Tuning a minibinder against a DUF3291 domain-containing protein

A tryptophan near the start of a helix is the landmark of this site on the target, a DUF3291 domain-containing protein. Small hydrophobic residues follow it along the helix, with strands and loops alongside. All structures and outcomes here come from computer prediction, and real binding may differ.

Target: MPTAVRFAPWKPGPAGRPADGDGEVVVSVTEFTPHRPWAAACVHVAGLALRRTWQDVDGAIGLWLWTTTDLPRPRSGSVSVWRDEKDLLGFVTRPDHRRVVRAYRHRGAMRSTAWRTGHFDPDATQETARPLLTGRTPWPRPAGTRP

Starting binder: VDDLDFFNSPAFAALVRLFERFDDDDDDDETAIPLFELFLRLLDAAFEDDPFNFDSVFRNADDPGSIDSFIYTIILQFLYYILRRRRRRRRR

The two are predicted to dock like this:
Amino acid sequence: MPTAVRFAPWKPGPAGRPADGDGEVVVSVTEFTPHRPWAAACVHVAGLALRRTWQDVDGAIGLWLWTTTDLPRPRSGSVSVWRDEKDLLGFVTRPDHRRVVRAYRHRGAMRSTAWRTGHFDPDATQETARPLLTGRTPWPRPAGTRP
Amino acid sequence: VDDLDFFNSPAFAALVRLFERFDDDDDDDETAIPLFELFLRLLDAAFEDDPFNFDSVFRNADDPGSIDSFIYTIILQFLYYILRRRRRRRRR
């Protein structure tokens, strides 16, 4: 059975879209895969708390939270859109974000990928991400292959 | 409670500890109801400015673009976890 994905509604951030959609943006996709099912519940709460505050995240254009619907260990995460890569890196290094990562790095696997796109369309962005989220498309290999 | 302080809150820390106790304890059905209640309270606190309206969540469960359907999915995932644990319990 194919894995279905549920998105929370778009939450706009303080950065505006490019005026005519022609400006380049950065799309970031993150995934948490819990070691134990309860970790998914905790991450869902953390994600909603972050979404509630999204208007305070400098450089953020917007955010979707997502979860797979499969059981017993639903994967979850975010699709976020940024004015540029510097703003994304600024968010990743915020102390509150680092605290969340430290709290959950031992309770599941985290992965992320990002890309640039020259024309931002929310529906197209969701549909580009969906194959990654459903497992139809492999995620890019982590940097620093170990041999 | 301001949004950045949510992750430092005693309630969030208590949720994590209660989940860990429930997951590790093979004979603690007594924890399931308080765990579900705490989960719902924290979910409500993390949600927008309005409290949960469970009637709305259930009414809109089939609307895939709504926040209500997302919340419904999360609640079902938690209930499945609780019920699966009870079925796998080793108590007599």

Mutations are always in the 92-residue binder. Each mutant is built on and compared with the incumbent, the best design so far.

1. The predicted effect of A46M/F70A on binding is severely detrimental, and the mutant has no reliable docked structure. Binder F70 normally rests against target R6, A8, L48, L65, W66 and T67, a patch that alanine could hardly cover. Binder A46 lies against target L48 and A49, where methionine might be crowded. Either change could be responsible, and neither is kept.

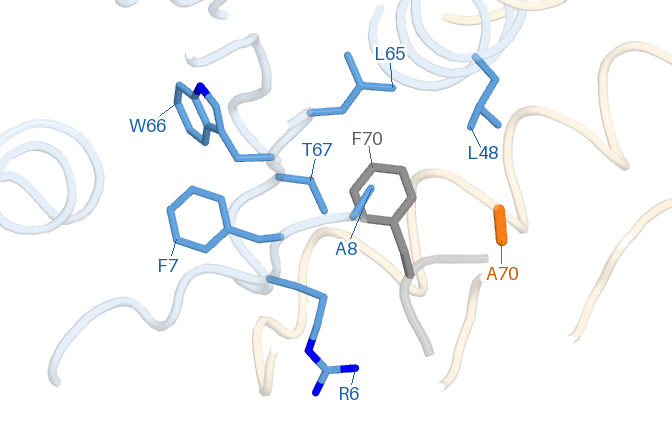
F70A overlaid on the incumbent's pose near target R6, L48 and W66, with the old side chain gray, the new one orange and target residues blue. Each close-up shows one of several predicted models, with close polar atoms joined by dashes; the text counts only contacts that most of the models share.

2. Following F12V/F70S, the modelled complex is far less stable and its geometry is uncertain. Binder F12 normally meets target V45 and Y104, so two interface rings go at once. Valine has less reach, and a small, polar serine seems ill suited to the largely hydrophobic patch around binder position 70. The starting design remains the incumbent.

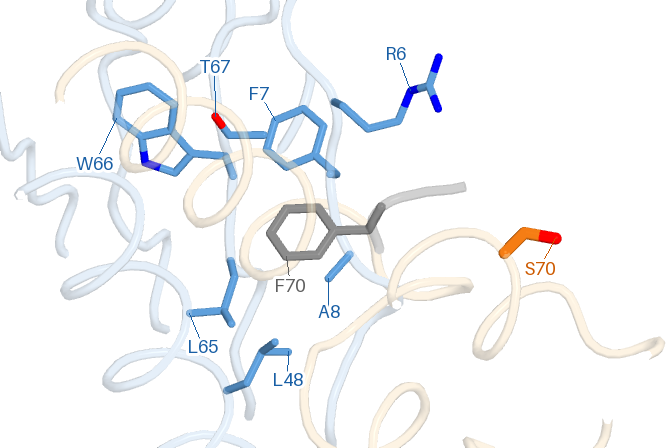
F70S superimposed on the incumbent's pose, beside target L48, L65 and W66.

3. L4Y/F12Y seems to leave predicted affinity about intact. Binder Y12 trades the packing of F12 for a hydrogen bond to target Y104, while binder Y4 loses the contact leucine makes with target D96. Hydrogen bonds from binder S69 and T73 to target R6 also disappear, though T73 now leans on that arginine. Gains and losses may cancel, and the incumbent stays.

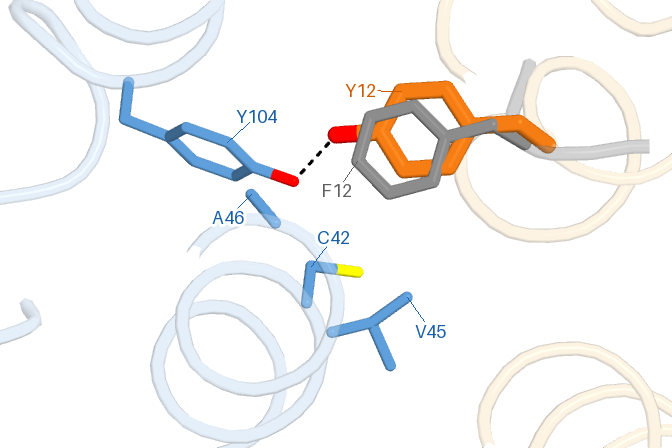
F12Y with target C42, V45, A46 and Y104.

4. The computed effect of L43F/E48Q/F70V on binding is strongly detrimental, leaving no trustworthy pose. Glutamine lacks the charge that lets binder E48 form salt bridges with target K11 and R51. Phenylalanine adds bulk where binder L43 meets target V45, and valine removes the ring at binder position 70, so hydrophobicity alone may be insufficient there. The mutant is dropped with the blame unresolved.

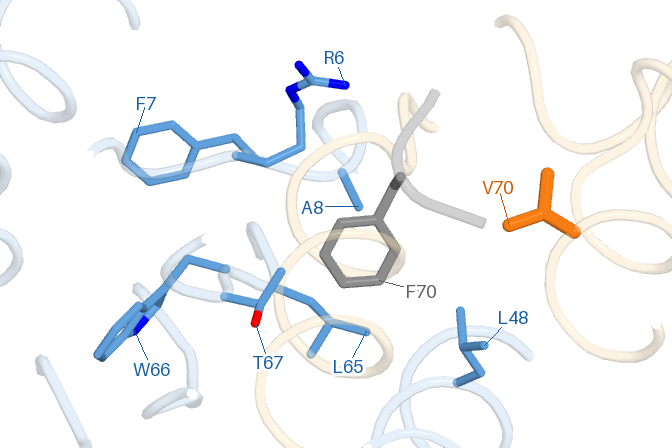
F70V placed on the incumbent's pose, with target A8, L48, W66 and T67.

5. Following F7M/E20Q, the predicted complex is more stable, and this mutant becomes the incumbent. Binder M7 keeps target A46 and V100 but lets go of A49. Binder Q20 still lies against target W38, without the former salt bridge to R107. Elsewhere, binder D49 gains a salt bridge to target R52, binder F70 leaves target L48, and binder R85 approaches the like-charged target R36. The new salt bridge and methionine's flexibility may help, but these mixed changes offer no clear explanation.

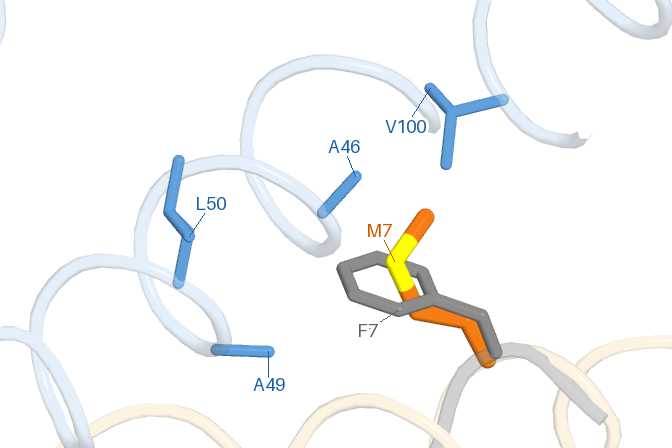
F7M among target A46, A49, L50 and V100.

6. V1A/L43V/Y81R seems to diminish predicted affinity sharply, and no dependable complex emerges. Binder V1 has no lasting target contact, so the other positions are likelier culprits. Valine shortens binder L43, which now meets target L48. Arginine replaces the ring of binder Y81, stacked against target P37 and W38, and brings positive charge close to target R36. The incumbent holds.

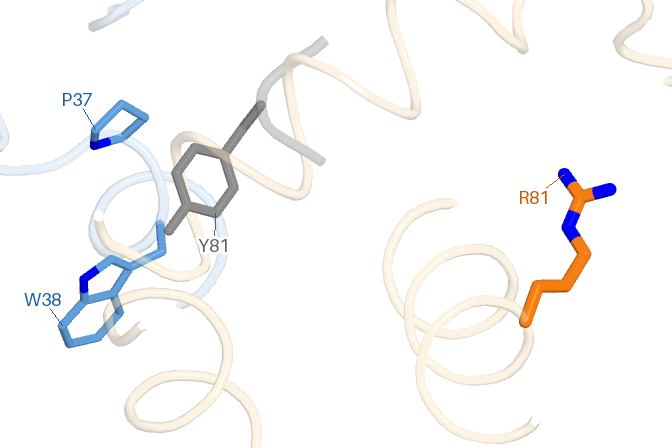
Y81R overlaid on the incumbent's pose next to target P37 and W38.

7. The modelled effect of D49N/I67V on binding is detrimental, so neither mutation is kept. Neutral binder N49 loses the salt bridge to target R52, while binder V67 still reaches target P9. Also gone are the salt bridge from binder E48 to target K11, the backbone hydrogen bond from binder A45 to target R52, and binder F39's contact with target V45. Binder F70 regains target L48, but that apparently cannot offset a looser hold on the basic patch.

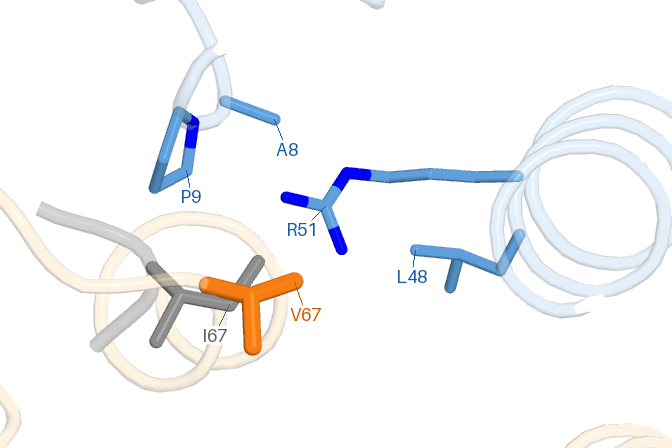
I67V with target A8, P9, L48 and R51.

8. Following A61L/G65S/Y81F, the computed complex is much less stable, with no convincing placement of the binder. Binder A61 only grazes target R6, and binder G65 skims target F7, A8 and P9. Y81F keeps the ring and removes just a hydroxyl, so the contacts do little to explain a loss this large. Perhaps the binder loop needs glycine's backbone freedom. The mutant is discarded.

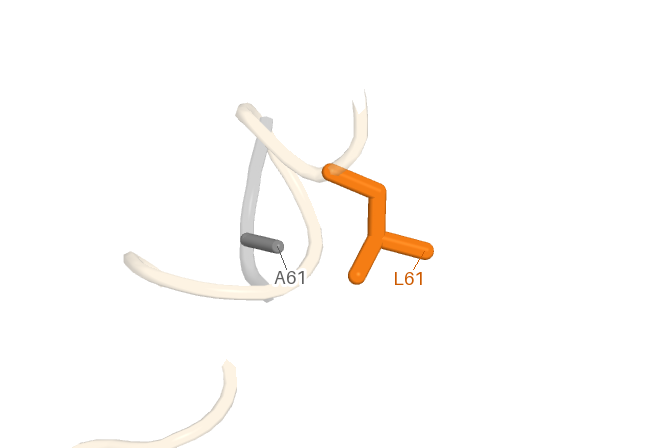
A61L superimposed on the incumbent's pose, with no target residue near enough to draw.

9. L43F/S69D seems to diminish predicted affinity greatly, and the docking becomes unreliable. Binder S69 now only brushes target R6, and although aspartate could in principle pair with arginine, this mutant shows no sign of a benefit. L43F appears in a second heavy loss, suggesting that a ring fits poorly beside target L48, though it is never tested alone. The incumbent is unchanged.

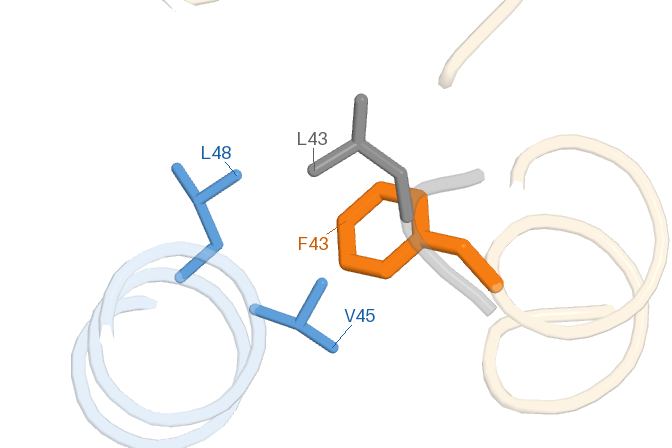
L43F beside target V45 and L48.

10. The predicted effect of F47V/G65I/Y81V on binding is highly detrimental, with no well-defined pose. Binder F47 has only a glancing contact with target R52, but it may support the binder's own fold. Isoleucine puts a branched side chain at the loop glycine, and valine takes away the ring facing target P37 and W38. All are plausible causes, and none is carried forward.

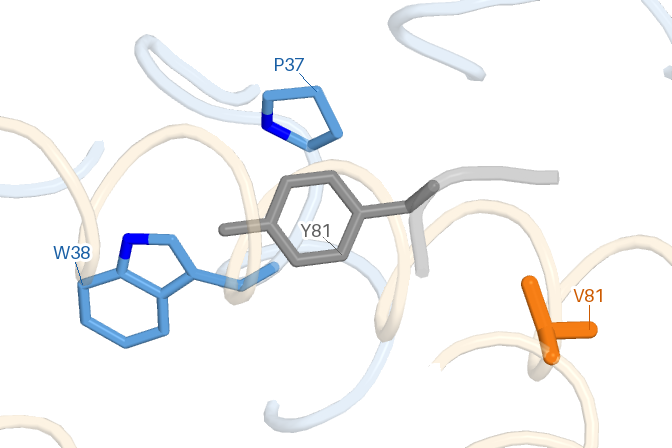
Y81V placed on the incumbent's pose, facing target P37 and W38.

11. Following L15F/F19L, the modelled complex is more stable, giving a new incumbent. The ring effectively moves one turn along the binder helix. Binder F15 touches target C42 as leucine does, while binder L19 keeps target W38 but gives up A41 and C42. No contact is added to explain the gain, although the exchanged volumes may fit the target helix more comfortably.

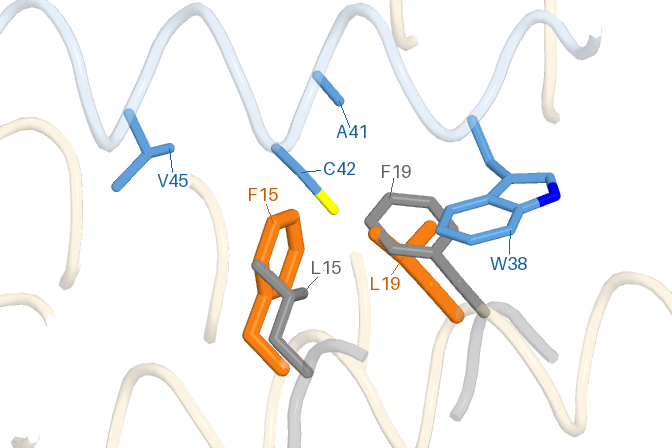
L15F and F19L along target W38, A41, C42 and V45.

12. V1M/F70Y/R84P seems to enhance predicted affinity, and all three mutations are kept. Binder Y70 holds on to target A8, L65, W66 and T67, and exchanges R6 for F7 and L48. Binder P84 gives up arginine's contact with target P72, and binder position 1 remains without a steady partner. A better seated ring is a reasonable guess, but proline could also help by stiffening its loop.

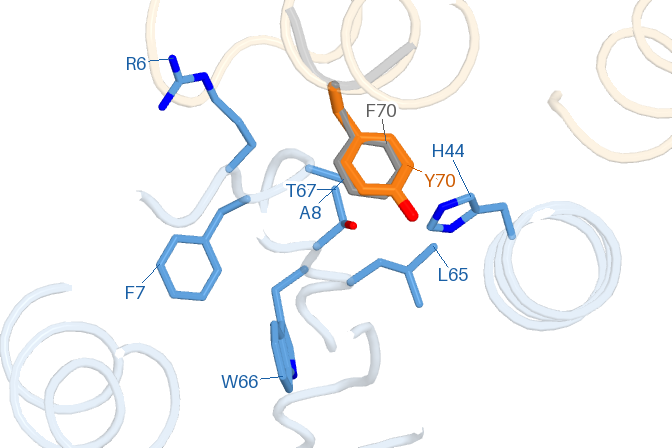
F70Y with target R6, F7, A8, L65, W66 and T67.

13. The computed effect of L4W/I67V on binding is detrimental, and the incumbent stays. Where binder L4 only grazes target D96, the tryptophan spreads over target L50, R94, D96, H97 and V100. Binder V67 retains target P9, and binder F47 and T73 pick up target L48 and T67, respectively. However, binder F15 loses target C42 and binder I71 loses target L48. The large ring may shift the binder, or I67V, now present in two weaker mutants, may carry the cost.

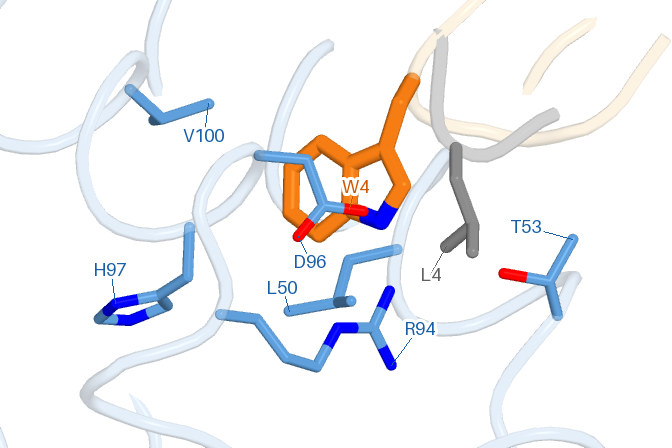
L4W with target L50, R94, D96, H97 and V100.

14. Following L43Y/A45Y/Y81M, the predicted complex is far less stable and lacks a credible binding mode. Binder L43 lightly touches target V45 and L48, and binder A45 makes a backbone hydrogen bond to target R52. Two tyrosines may overcrowd this stretch, while methionine offers no flat face to target P37 and W38. The mutant is set aside.

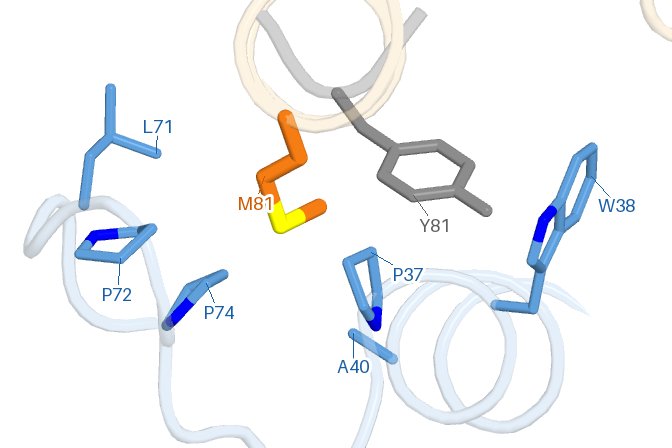
Y81M near target P37, W38, L71 and P72.

15. D49N/S69A/Y70R seems to diminish modelled affinity drastically, leaving the binder's position in doubt. Arginine puts a charge on the patch that binder Y70 covers, including target L48, L65 and W66, and asparagine removes the charge that pairs with target R52. Binder S69 has little contact to lose, so the other two look more suspect. Nothing is adopted.

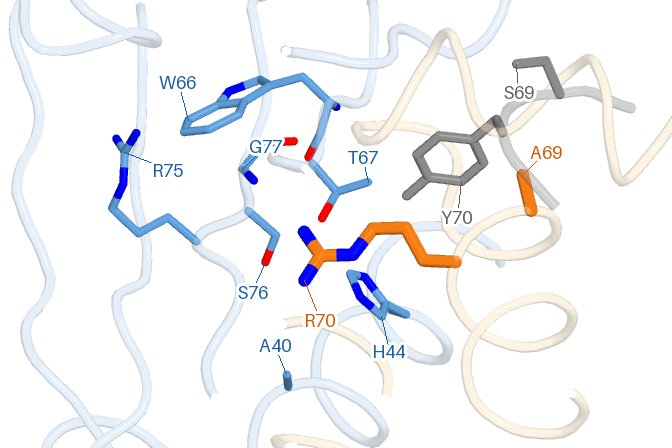
Y70R and S69A overlaid on the incumbent's pose, with target H44, W66, T67 and R75.

16. The predicted effect of F47Y/Q77W on binding is very detrimental, and no pose can be trusted. Binder Q77 hydrogen bonds to target H44, T67 and the backbone of T68, while lying against L71 and P74. Tryptophan is probably too bulky for that niche. Binder F47 sits at the fringe of target L48, R51 and R52, and a cost from its added hydroxyl cannot be excluded. The incumbent is retained.

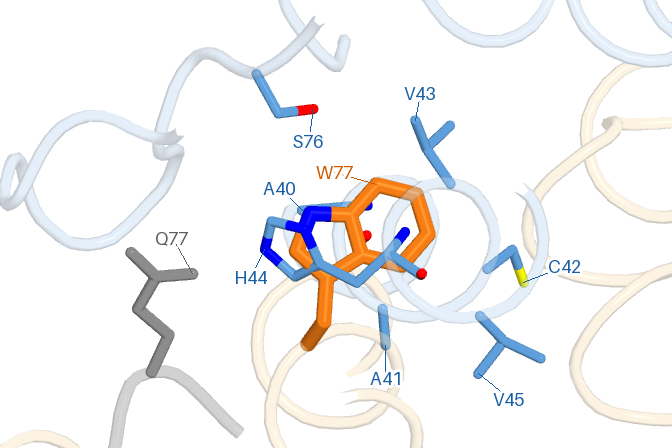
Q77W superimposed on the incumbent's pose, near target A40, A41, H44 and V45.

17. Following D2N/Q77S/Y81W, the computed complex is more stable, and the mutant takes over as incumbent. Binder N2 gains a hydrogen bond to target D96, which aspartate would tend to repel. Binder W81 presents a broader ring to target P37 and W38. Binder S77 keeps only target P74, so the glutamine's hydrogen bonds appear dispensable in this combination. Elsewhere, binder T73 gains target T67, while binder F15 and L42 lose target C42 and V45, respectively. The small serine may make room for the tryptophan, but the credit is shared.

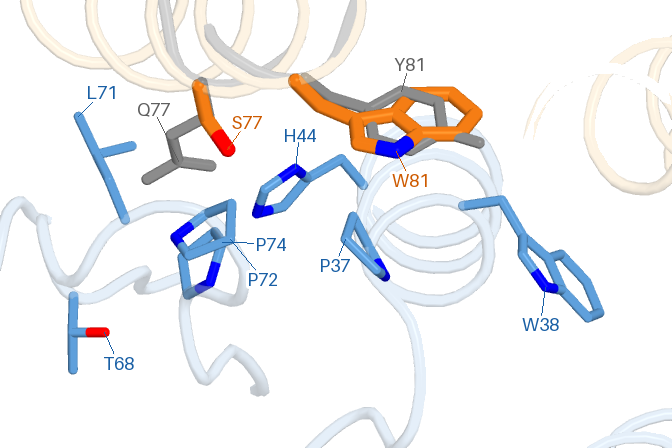
Q77S and Y81W with target P37, W38, H44, T68 and P74.

The best design overall carries V1M/D2N/F7M/L15F/F19L/E20Q/F70Y/Q77S/Y81W/R84P. It is predicted to bind far better than the start, with a confidently modelled interface.

Final binder: MNDLDFMNSPAFAAFVRLLQRFDDDDDDDETAIPLFELFLRLLDAAFEDDPFNFDSVFRNADDPGSIDSYIYTIILSFLYWILPRRRRRRRR

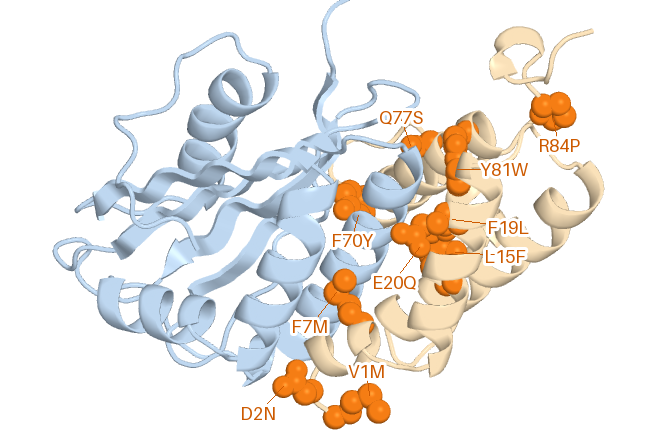
The whole final complex, with the target pale blue, the binder pale orange and side chains that differ from the start as orange spheres.

So what does this target want? The predictions favor two aromatic anchors on the binder: phenylalanine or tyrosine at position 70, against target L48, L65 and W66, and tyrosine or tryptophan at 81, against target P37 and W38. Between them, the target helix around V45 takes hydrophobic side chains such as binder M7, F12, L19, F39 and L43. At the edges, the favored design sets binder D23 against target R36, binder E48 and D49 against target K11, R51 and R52, and neutral binder N2 beside target D96.

The predictions disfavor small or charged residues at either anchor, rings at binder position 43, tryptophan at 77, replacing binder G65, shortening binder I67 and neutralizing binder E48 or D49. Every mutant combines several changes, so these preferences are inferences, best supported where they recur, as at binder positions 43, 70 and 81.